The target was a bacterial YCII-related domain-containing protein. Its binding site centered on a helix and the long loop after it, with a second helix at the edge, and the binder was an antibody Fv.

Target sequence: MAQFIFTYHGGRKPESPEEGERMMQEWQHWAAGLGPALINPGNPVGITKVLTAEGPSDLPSPHPIMGFSILEAEDMDQALQLLGGCPHFQLGGTLEISEMMEMPS

Starting design: VH: EVQLVQSGAEVKKPGESLKISCKGSGYDITDDNIGWVRQMPGKGLEWMGIINLFTGVTRYSPSFQGQVTISADKSITTAYLQWSSLKASDTAMYYCARHGANVDPKLIGLWGQGTLVTVSS VL: DIVMTQTPLSSPVTLGQPASISCRSSQSLRGWLRPNLLSWLQQRPGQPPRLLIYEISNRASGVPDRFSGSGAGTDFTLKISRVEAEDVGVYYCMQEDPSSATFGGGTKVEIK

A model of the two together, with the target as the first chain:
């Protein structure tokens, strides 16, 4: 088993209150389906800033995250299968999935 | 017909091992989450833990962590609850139940029929 | 862990009269990726639990309309508008999140 951080990117807002409610229910049902594999549901995130050795960048992040979660799966292929139904895709968004490494101690 | 079918009643002595089963019938539980629930005689319901049959990932209630093992064999769509060494205090009814929401109303609120485990000298 | 506190412990009711069961969670059931899966179960004597209400207020298939659920946040209620003899049993609230569940302590409904 390995752990995967996945981040939410892009996506439009719902176009009506009815779509908003349907999307909320789909999000809730999808998360429930992940079950114990969703080891950390994470949080939505707000504004992203880029900090360099010279200080805050004047340029925005080219691919800011909208939120994150942490998943447990056997491997990347299983993680991708588990995440393939994410409601974020319906709004034109994407996910980025990274395997978390064990740090040597 | 959609249901969860559990293995039959067991009579055991303290120190013996036991593995009871929960199998989906009329639907494929391979992508599903199955929870185990204990009900001691005359008592309420206690959540023991959960498994996802696709990933094999488990989580246990703190009260049951290290006390039981939850496992699955997805090739036969079956979840298991297992003790390595039974105690008299393990005497109870054990239920499996489908965990979580579903868009198919037939899959919401599925409970197995229960497996009575009696552990006595 | 979320604690579900259920009251009353026992509800003796005259046939045809209403019953009301309360369930309180130790924290709000609303949150990021946390489905609001508050359910009510009925357990008749000698039977496994049966789903009555899911997602706070939706009746499960085959459940009479005399059963209704309501609530929000931390406070939830199951109501039986007119208790019938077949309603005798123990009622549990249950919350689920993606990886766990907890039950209320149960309420015994009986005919007096």
């Amino acid at each position: 088993m390995a752990q995967f951080i996945f981040t939410y990117h892009g996506g439009r807002k719902p176009e009506s209150p009815e779509e908003g409610e349907r999307m909320m229910q789909e999000w809730q049902h999808w998360a429930a389906g992940l079950g114990p594999a969703l080891i950390n549901p994470g949080n939505p995130v707000g504004i992203t800033k880029v900090l360099t050795a010279e200080g805050p960048s004047d340029l925005p992040s080219p691919h800011p995250i909208m939120g994150f979660s942490i998943l447990e799966a056997e491997d990347m292929d299983q993680a991708l299968q588990l995440l393939g139904g994410c409601p974020h895709f319906q709004l034109g968004g994407t996910l980025e999935i990274s395997e978390m490494m064990e740090m040597p101690s | 017909e959609v249901q969860l079918v559990q293995s039959g009643a067991e009579v055991k002595k303290p120190g013996e091992s036991l593995k009871i089963s929960c199998k989906g019938s009329g639907y494929d539980i391979t992508d599903d989450n199955i929870g185990w629930v204990r009900q001691m005689p005359g008592k309420g319901l206690e959540w023991m833990g959960i498994i996802n049959l696709f990933t094999g990932v488990t989580r246990y209630s703190p009260s049951f962590q290290g006390q039981v093992t939850i496992s699955a064999d997805k090739s036969i769509t079956t979840a298991y609850l297992q003790w390595s060494s039974l105690k008299a205090s393990d005497t109870a009814m054990y239920y499996c139940a489908r965990h979580g929401a579903n868009v198919d109303p037939k899959l919401i609120g599925l409970w197995g029929q229960g497996t009575l485990v009696t552990v006595s000298s | 862990d979320i604690v579900m506190t259920q009251t009353p412990l026992s509800s003796p009711v005259t046939l045809g009269q209403p019953a009301s069961i309360s369930c309180r969670s130790s924290q709000s059931l609303r949150g990021w990726l946390r489905p609001n899966l508050l359910s009510w179960l009925q357990q008749r004597p000698g039977q496994p639990p049966r789903l009555l209400i899911y997602e706070i207020s939706n009746r499960a298939s085959g459940v009479p309309d005399r059963f209704s659920g309501s609530g929000a946040g931390t406070d939830f209620t199951l109501k039986i508008s007119r208790v019938e003899a077949e309603d005798v049993g123990v009622y549990y609230c249950m919350q689920e999140d993606p990886s766990s569940a907890t039950f209320g302590g149960g309420t015994k409904v009986e005919i007096k």

All structures and outcomes here were computed, and none was confirmed by experiment. Numbering runs sequentially along each chain rather than following an antibody scheme. Binder residues are marked heavy or light, and the rest belong to the target. Each design was built from and compared with the best so far, called the reference.

The design containing W to F at light position 32 was predicted to bind about as tightly as the start, which remained the reference. In CDR-L1, the tryptophan had rested against Y8 and the loop from P41 to P44, hydrogen bonding to the P41 backbone. Phenylalanine cannot make that bond and kept only G42 to P44. New contacts from light R34 to P41 and light P35 to A31 may have compensated.

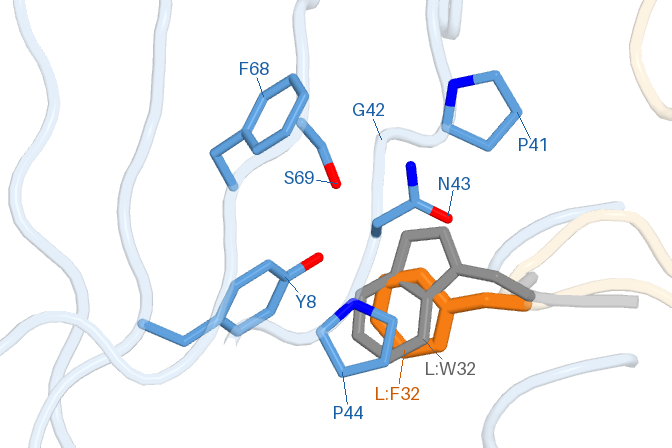
W to F at light position 32 near Y8 and P41 to P44, with the old side chain gray, the new one orange and target residues blue. Dashes in these pictures mark polar contacts in a single prediction; the text counts only contacts that most of the models share.

Introduced together, N to W at heavy position 33 and W to S at light position 32 produced a large loss in predicted binding. Heavy N33, in CDR-H1, had hydrogen bonded to the backbone of A32 and G33 near the helix's end. The new complex could not be modelled reliably. Crowding at the helix, loss of the ring against the loop, or both could have been responsible.

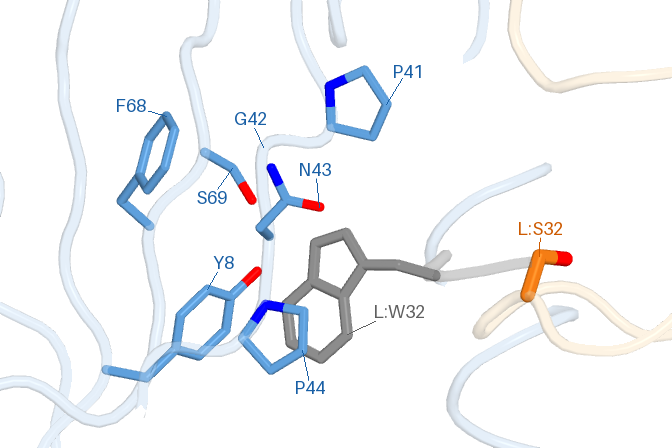
W to S at light position 32, laid onto the reference's pose near Y8 and P41 to P44.

With R to W at light position 34 and P to E at light position 98, binding was expected to be poorer. The arginine had only grazed Q28, while the proline, in CDR-L3, had sat against A31, G35 and L38. A negative charge may have suited that uncharged patch badly, but the pose was uncertain and neither edit was tested alone.

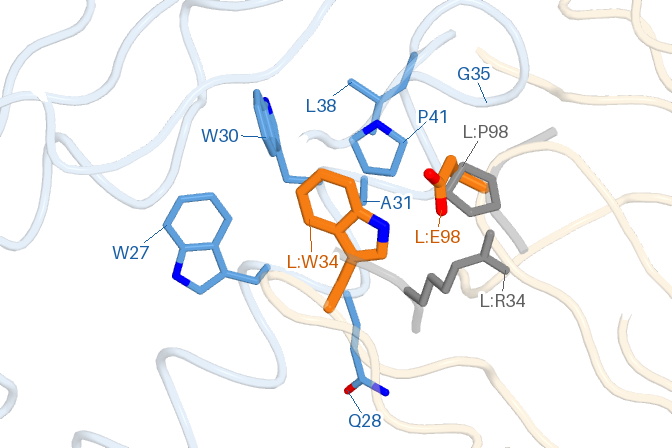
R to W at light position 34 and P to E at light position 98, near Q28, A31, G35 and L38.

The design with W to Y at light position 32 bound worse in the prediction. Tyrosine kept an aromatic ring where tryptophan had covered the loop, but no dependable pose emerged. Since phenylalanine had been tolerated, the added hydroxyl was a likelier problem than the smaller ring.

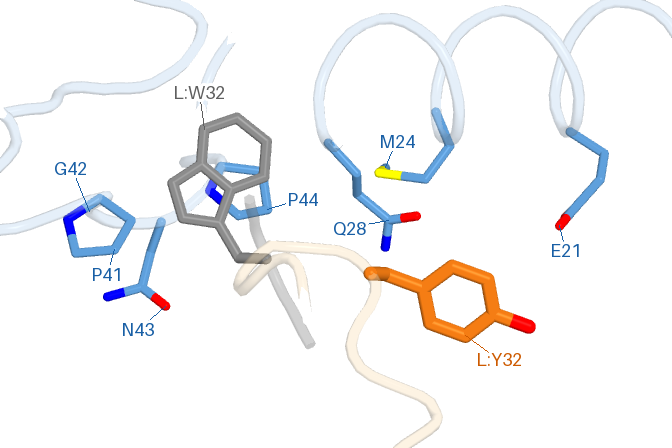
W to Y at light position 32, near M24, Q28 and P41 to P44.

The binder was altered by G to K at light position 31, W to F at light position 32 and P to R at light position 98. Its predicted grip loosened. The glycine had made no consistent contact, and the new side chains could not be placed with confidence. The phenylalanine had been harmless alone, which pointed to the other edits or the combination. Perhaps CDR-L1 needed glycine's backbone freedom.

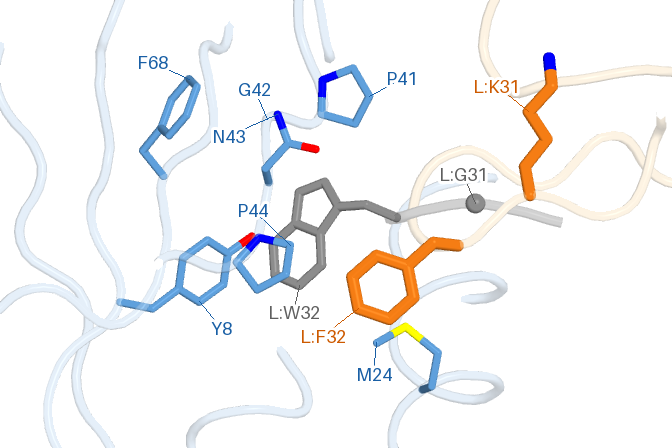
G to K at light position 31 and W to F at light position 32, near Y8, M24 and P41 to P44.

The sequence containing N to T at heavy position 33 was predicted to bind more loosely. Threonine can form hydrogen bonds, but it is shorter than asparagine and branches close to the main chain. It may have failed to reach the backbone of A32 and G33, though the structure was too uncertain to tell.

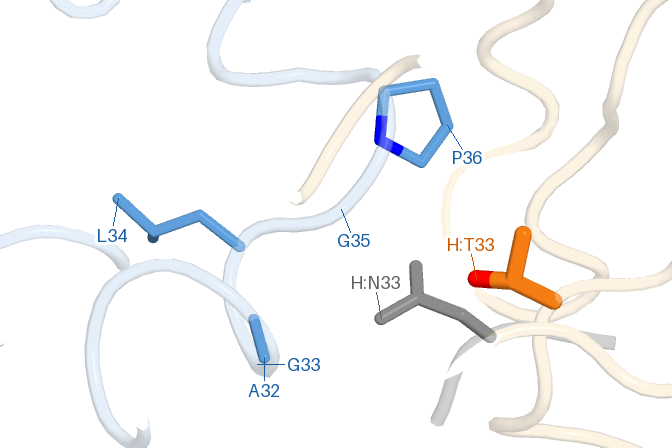
N to T at heavy position 33, beside A32 to P36.

Introduced into the reference, T to L at heavy position 55 produced essentially no change in predicted binding and was not kept. This CDR-H2 residue touched Q78 and L82 on the second helix either way. Its neighbor, heavy F54, lost a hydrogen bond to Q78 and contact with Q81 and L82, while heavy R59 reached I39 and light R34 reached P41. The gains and losses plausibly cancelled.

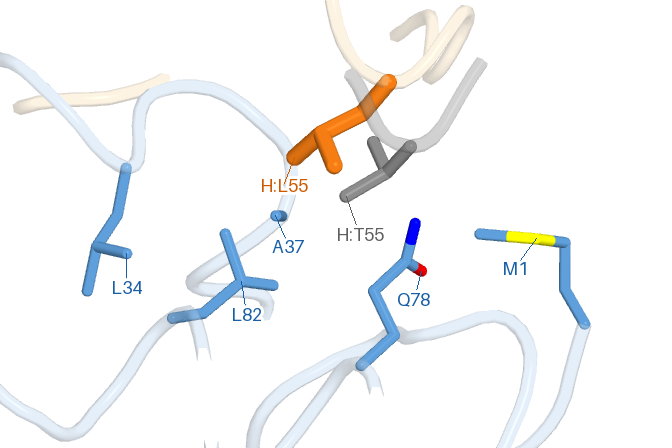
T to L at heavy position 55, near A37, Q78 and L82.

With A to G at heavy position 101 and P to R at light position 98, binding was expected to be better, and this design became the reference. In CDR-H3, the alanine had leaned on H29, whereas glycine only skimmed the helix. The arginine gave up proline's contact with A31, kept G35 and L38, reached P41 and hydrogen bonded to the L38 backbone. A long side chain tipped with hydrogen bond donors seemed well suited to this loop. Still, the edits were not separated, and the same arginine had appeared in a poorer combination.

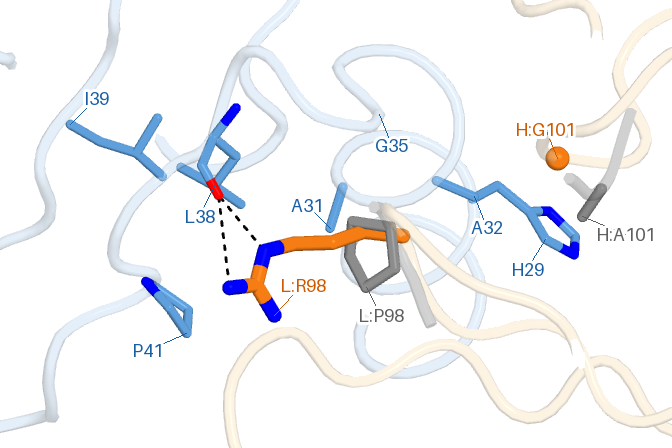
A to G at heavy position 101 and P to R at light position 98, near H29, G35, L38 and P41.

The design with W to T at light position 32 was computed to bind far worse. It gave no trustworthy pose, but threonine was presumably too small to span Y8 and the loop as tryptophan had.

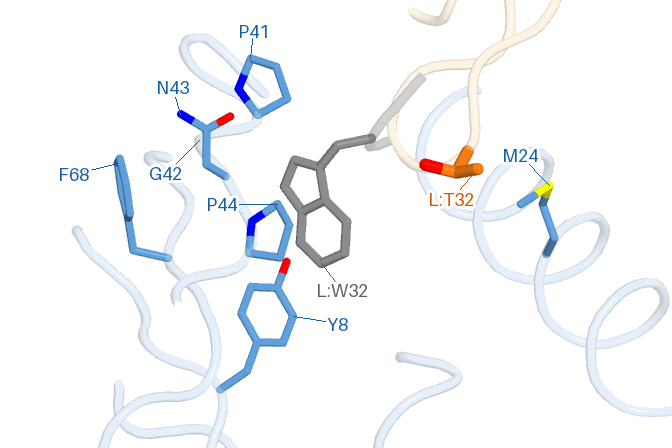
W to T at light position 32, laid onto the reference's pose near Y8 and P41 to P44.

The binder was altered by P to V at light position 35. Its predicted grip tightened, and the edit was carried forward. In the reference, this CDR-L1 proline had touched only A32, while valine covered A31 as well. Alanines leave a low, nonpolar surface on a helix, which a compact hydrophobic side chain probably fitted well.

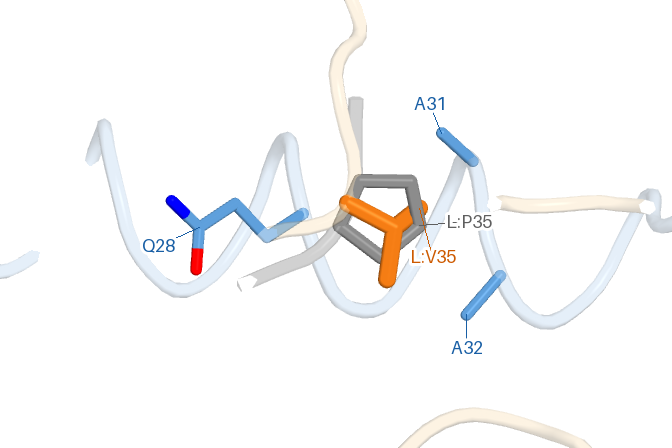
P to V at light position 35, beside Q28, A31 and A32.

The sequence containing N to R at heavy position 33 and N to S at heavy position 102 was predicted to bind far more loosely. Heavy N102, in CDR-H3, had merely brushed H29, whereas heavy N33 had bonded to the helix backbone. That made the bulky arginine the likelier cause, although paired edits and an unreliable pose left the question open.

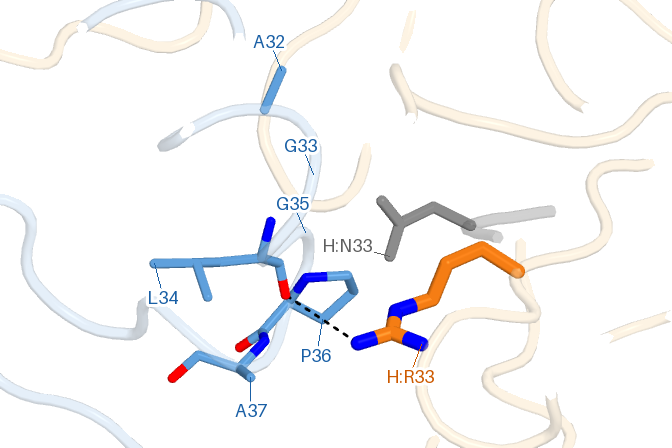
N to R at heavy position 33, beside A32 to A37.

Introduced into the reference, L to F at light position 37 produced a gain in predicted binding and was kept. The leucine, in CDR-L1, had scarcely reached A32. Phenylalanine lay against Q28, H29 and A32, and light V35 also gained contact with Q28. The broad ring appeared to fill spare room along the helix face.

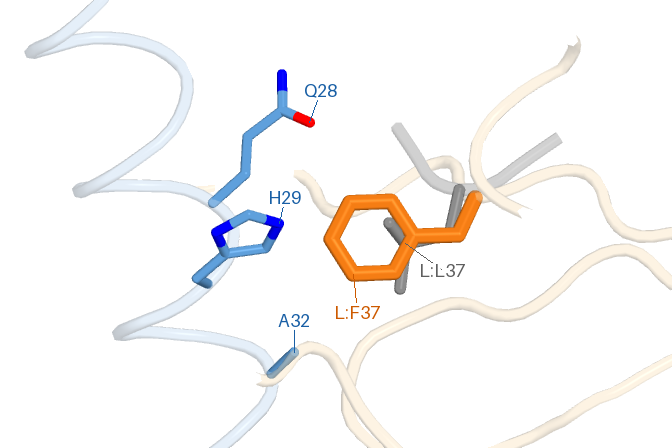
L to F at light position 37, beside Q28, H29 and A32.

With N to Q at heavy position 33, binding was expected to be far poorer. Glutamine, the same amide on a longer stem, kept the hydrogen bond to G33 but lost the one to A32. It added contacts with G35 and P36, and heavy V103 met H29. Exact placement of the amide apparently mattered more than the extra contact.

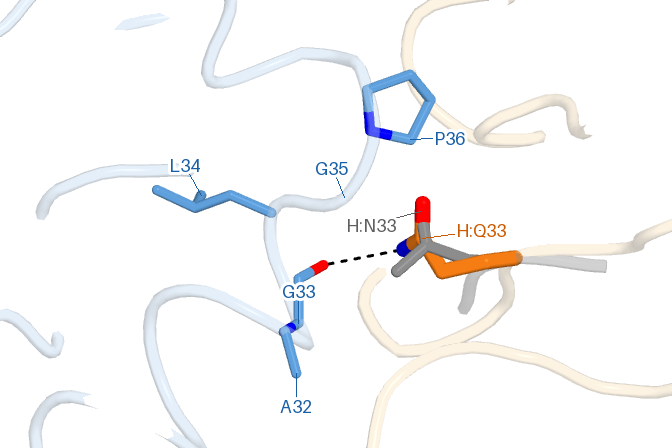
N to Q at heavy position 33, beside A32 to P36.

The design with D to K at heavy position 31, F to G at heavy position 54 and T to V at heavy position 55 bound better in the prediction and became the reference. The lysine, like the aspartate before it, hardly touched G33. Glycine gave up the ring's contacts with Q78, Q81 and L82 but kept the hydrogen bond from its own backbone to Q78. Valine left threonine's partners, Q78 and L82, for the nonpolar M1, A37 and A73. Removing the ring may have let CDR-H2 settle onto that patch, though no single edit could be credited.

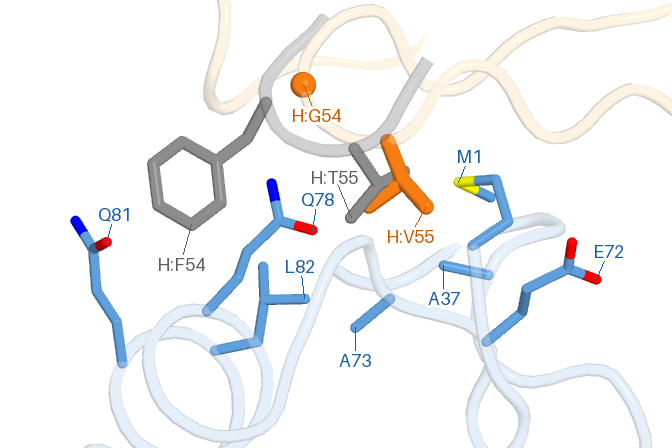
F to G at heavy position 54 and T to V at heavy position 55, near M1, A37, A73, Q78 and L82.

The binder was altered by V to L at light position 35. Its predicted grip loosened. Leucine kept Q28 but traded A31 and A32 for W27 and P41. Light W32 lost Y8 and P41, including its hydrogen bond, and met M24 instead. The longer side chain seemed to displace the tryptophan, a cost that a new bond from light R98 to the I39 backbone apparently did not repay.

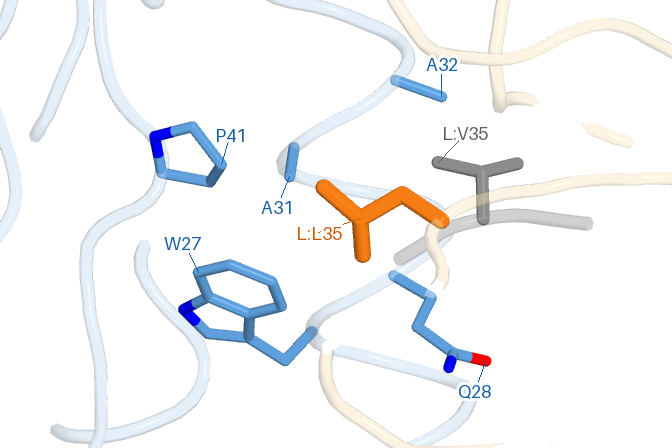
V to L at light position 35, near W27, Q28, A31, A32 and P41.

The sequence containing V to M at heavy position 55 was predicted to bind far more loosely. Methionine kept A37 and A73 but exchanged M1 for L82. Heavy G54 lost its hydrogen bond to Q78, and light F37 lost A32. Leucine here had broken the same bond without a net penalty, so the cost of a longer side chain probably depended on its surroundings.

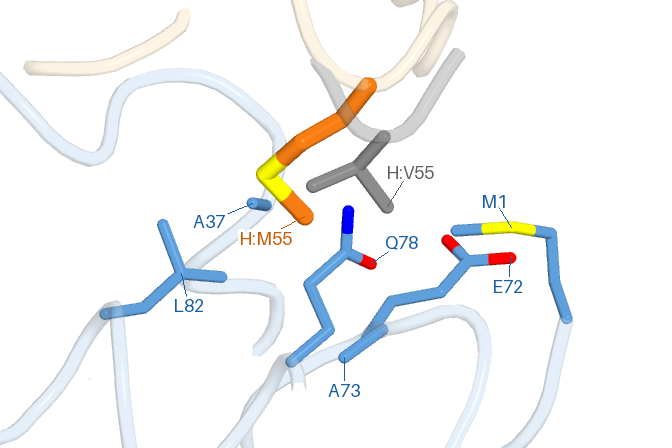
V to M at heavy position 55, near M1, A37, A73, Q78 and L82.

Introduced into the reference, V to A at heavy position 57 left predicted binding about the same, and the valine stayed. Alanine at this CDR-H2 position still touched P36 and A37 but no longer E72, which heavy V55 picked up while letting go of A73. A methyl group seemed enough against this part of the loop.

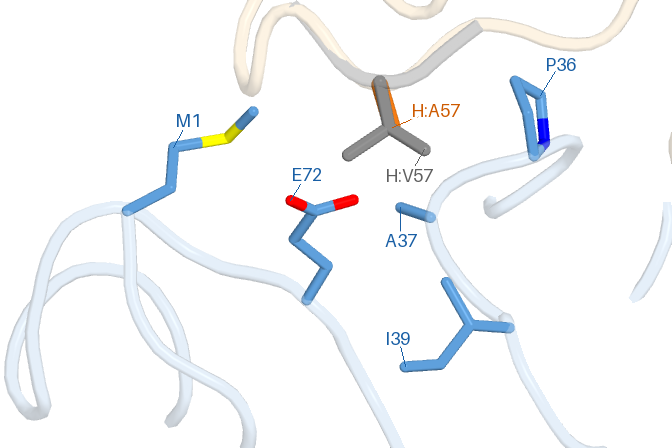
V to A at heavy position 57, near P36, A37 and E72.

With N to M at heavy position 33, binding was expected to be far poorer. The pose was unresolved, but methionine's side chain has no hydrogen bond donor and presumably left the backbone of A32 and G33 without a partner.

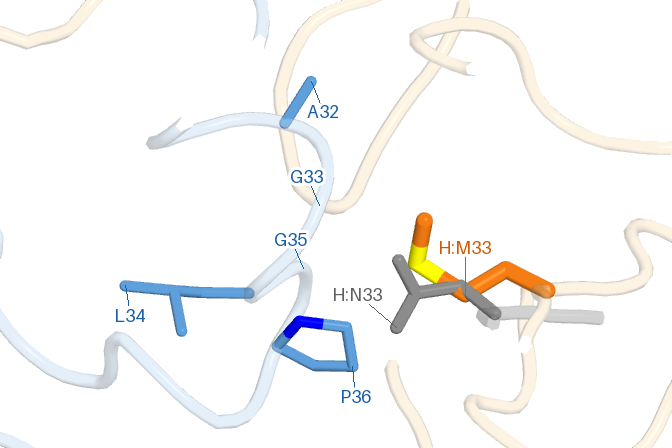
N to M at heavy position 33, beside A32 to P36.

The best design overall carried heavy K31, G54, V55 and G101 with light V35, F37 and R98. It was predicted to bind far better than the start, through a confidently modelled interface.

Final design: VH: EVQLVQSGAEVKKPGESLKISCKGSGYDITKDNIGWVRQMPGKGLEWMGIINLGVGVTRYSPSFQGQVTISADKSITTAYLQWSSLKASDTAMYYCARHGGNVDPKLIGLWGQGTLVTVSS VL: DIVMTQTPLSSPVTLGQPASISCRSSQSLRGWLRVNFLSWLQQRPGQPPRLLIYEISNRASGVPDRFSGSGAGTDFTLKISRVEAEDVGVYYCMQEDRSSATFGGGTKVEIK

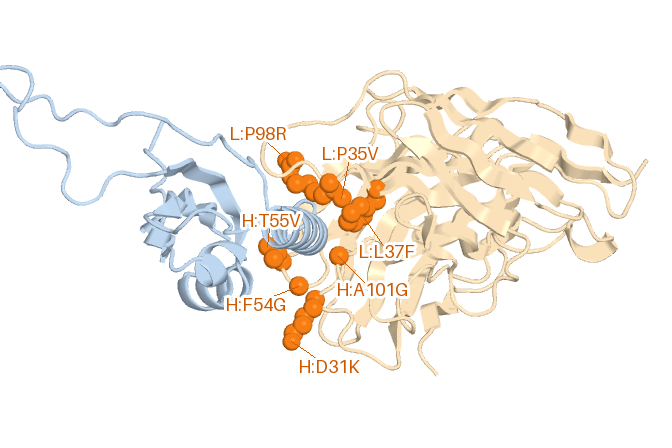
The whole final complex, with the target pale blue, the binder pale orange and side chains that differ from the start as orange spheres.

For this target, the predictions favored hydrogen bonds to exposed backbone, surrounded by closely fitted nonpolar contacts. The clearest preference was asparagine at heavy position 33, bonding to A32 and G33. Light position 32 needed tryptophan or phenylalanine against the loop, and light R98, adopted alongside heavy G101, bonded to L38. Along the helix, a compact valine suited light position 35 and an aromatic ring suited light position 37. In CDR-H2, the favored combination put heavy G54 at Q78 and heavy V55 on the patch around A37, while heavy position 57 accepted valine or alanine. The final model also had hydrogen bonds from heavy N52 to the L34 backbone and light E55 to H29, plus a salt bridge from heavy K74 to E74, though no edit tested these.

The predictions argued against replacing heavy N33, even with glutamine, and against tyrosine or a small polar residue at light position 32. They also disfavored lengthening the valines at light position 35 and heavy position 55, where extra reach came at the expense of neighboring contacts.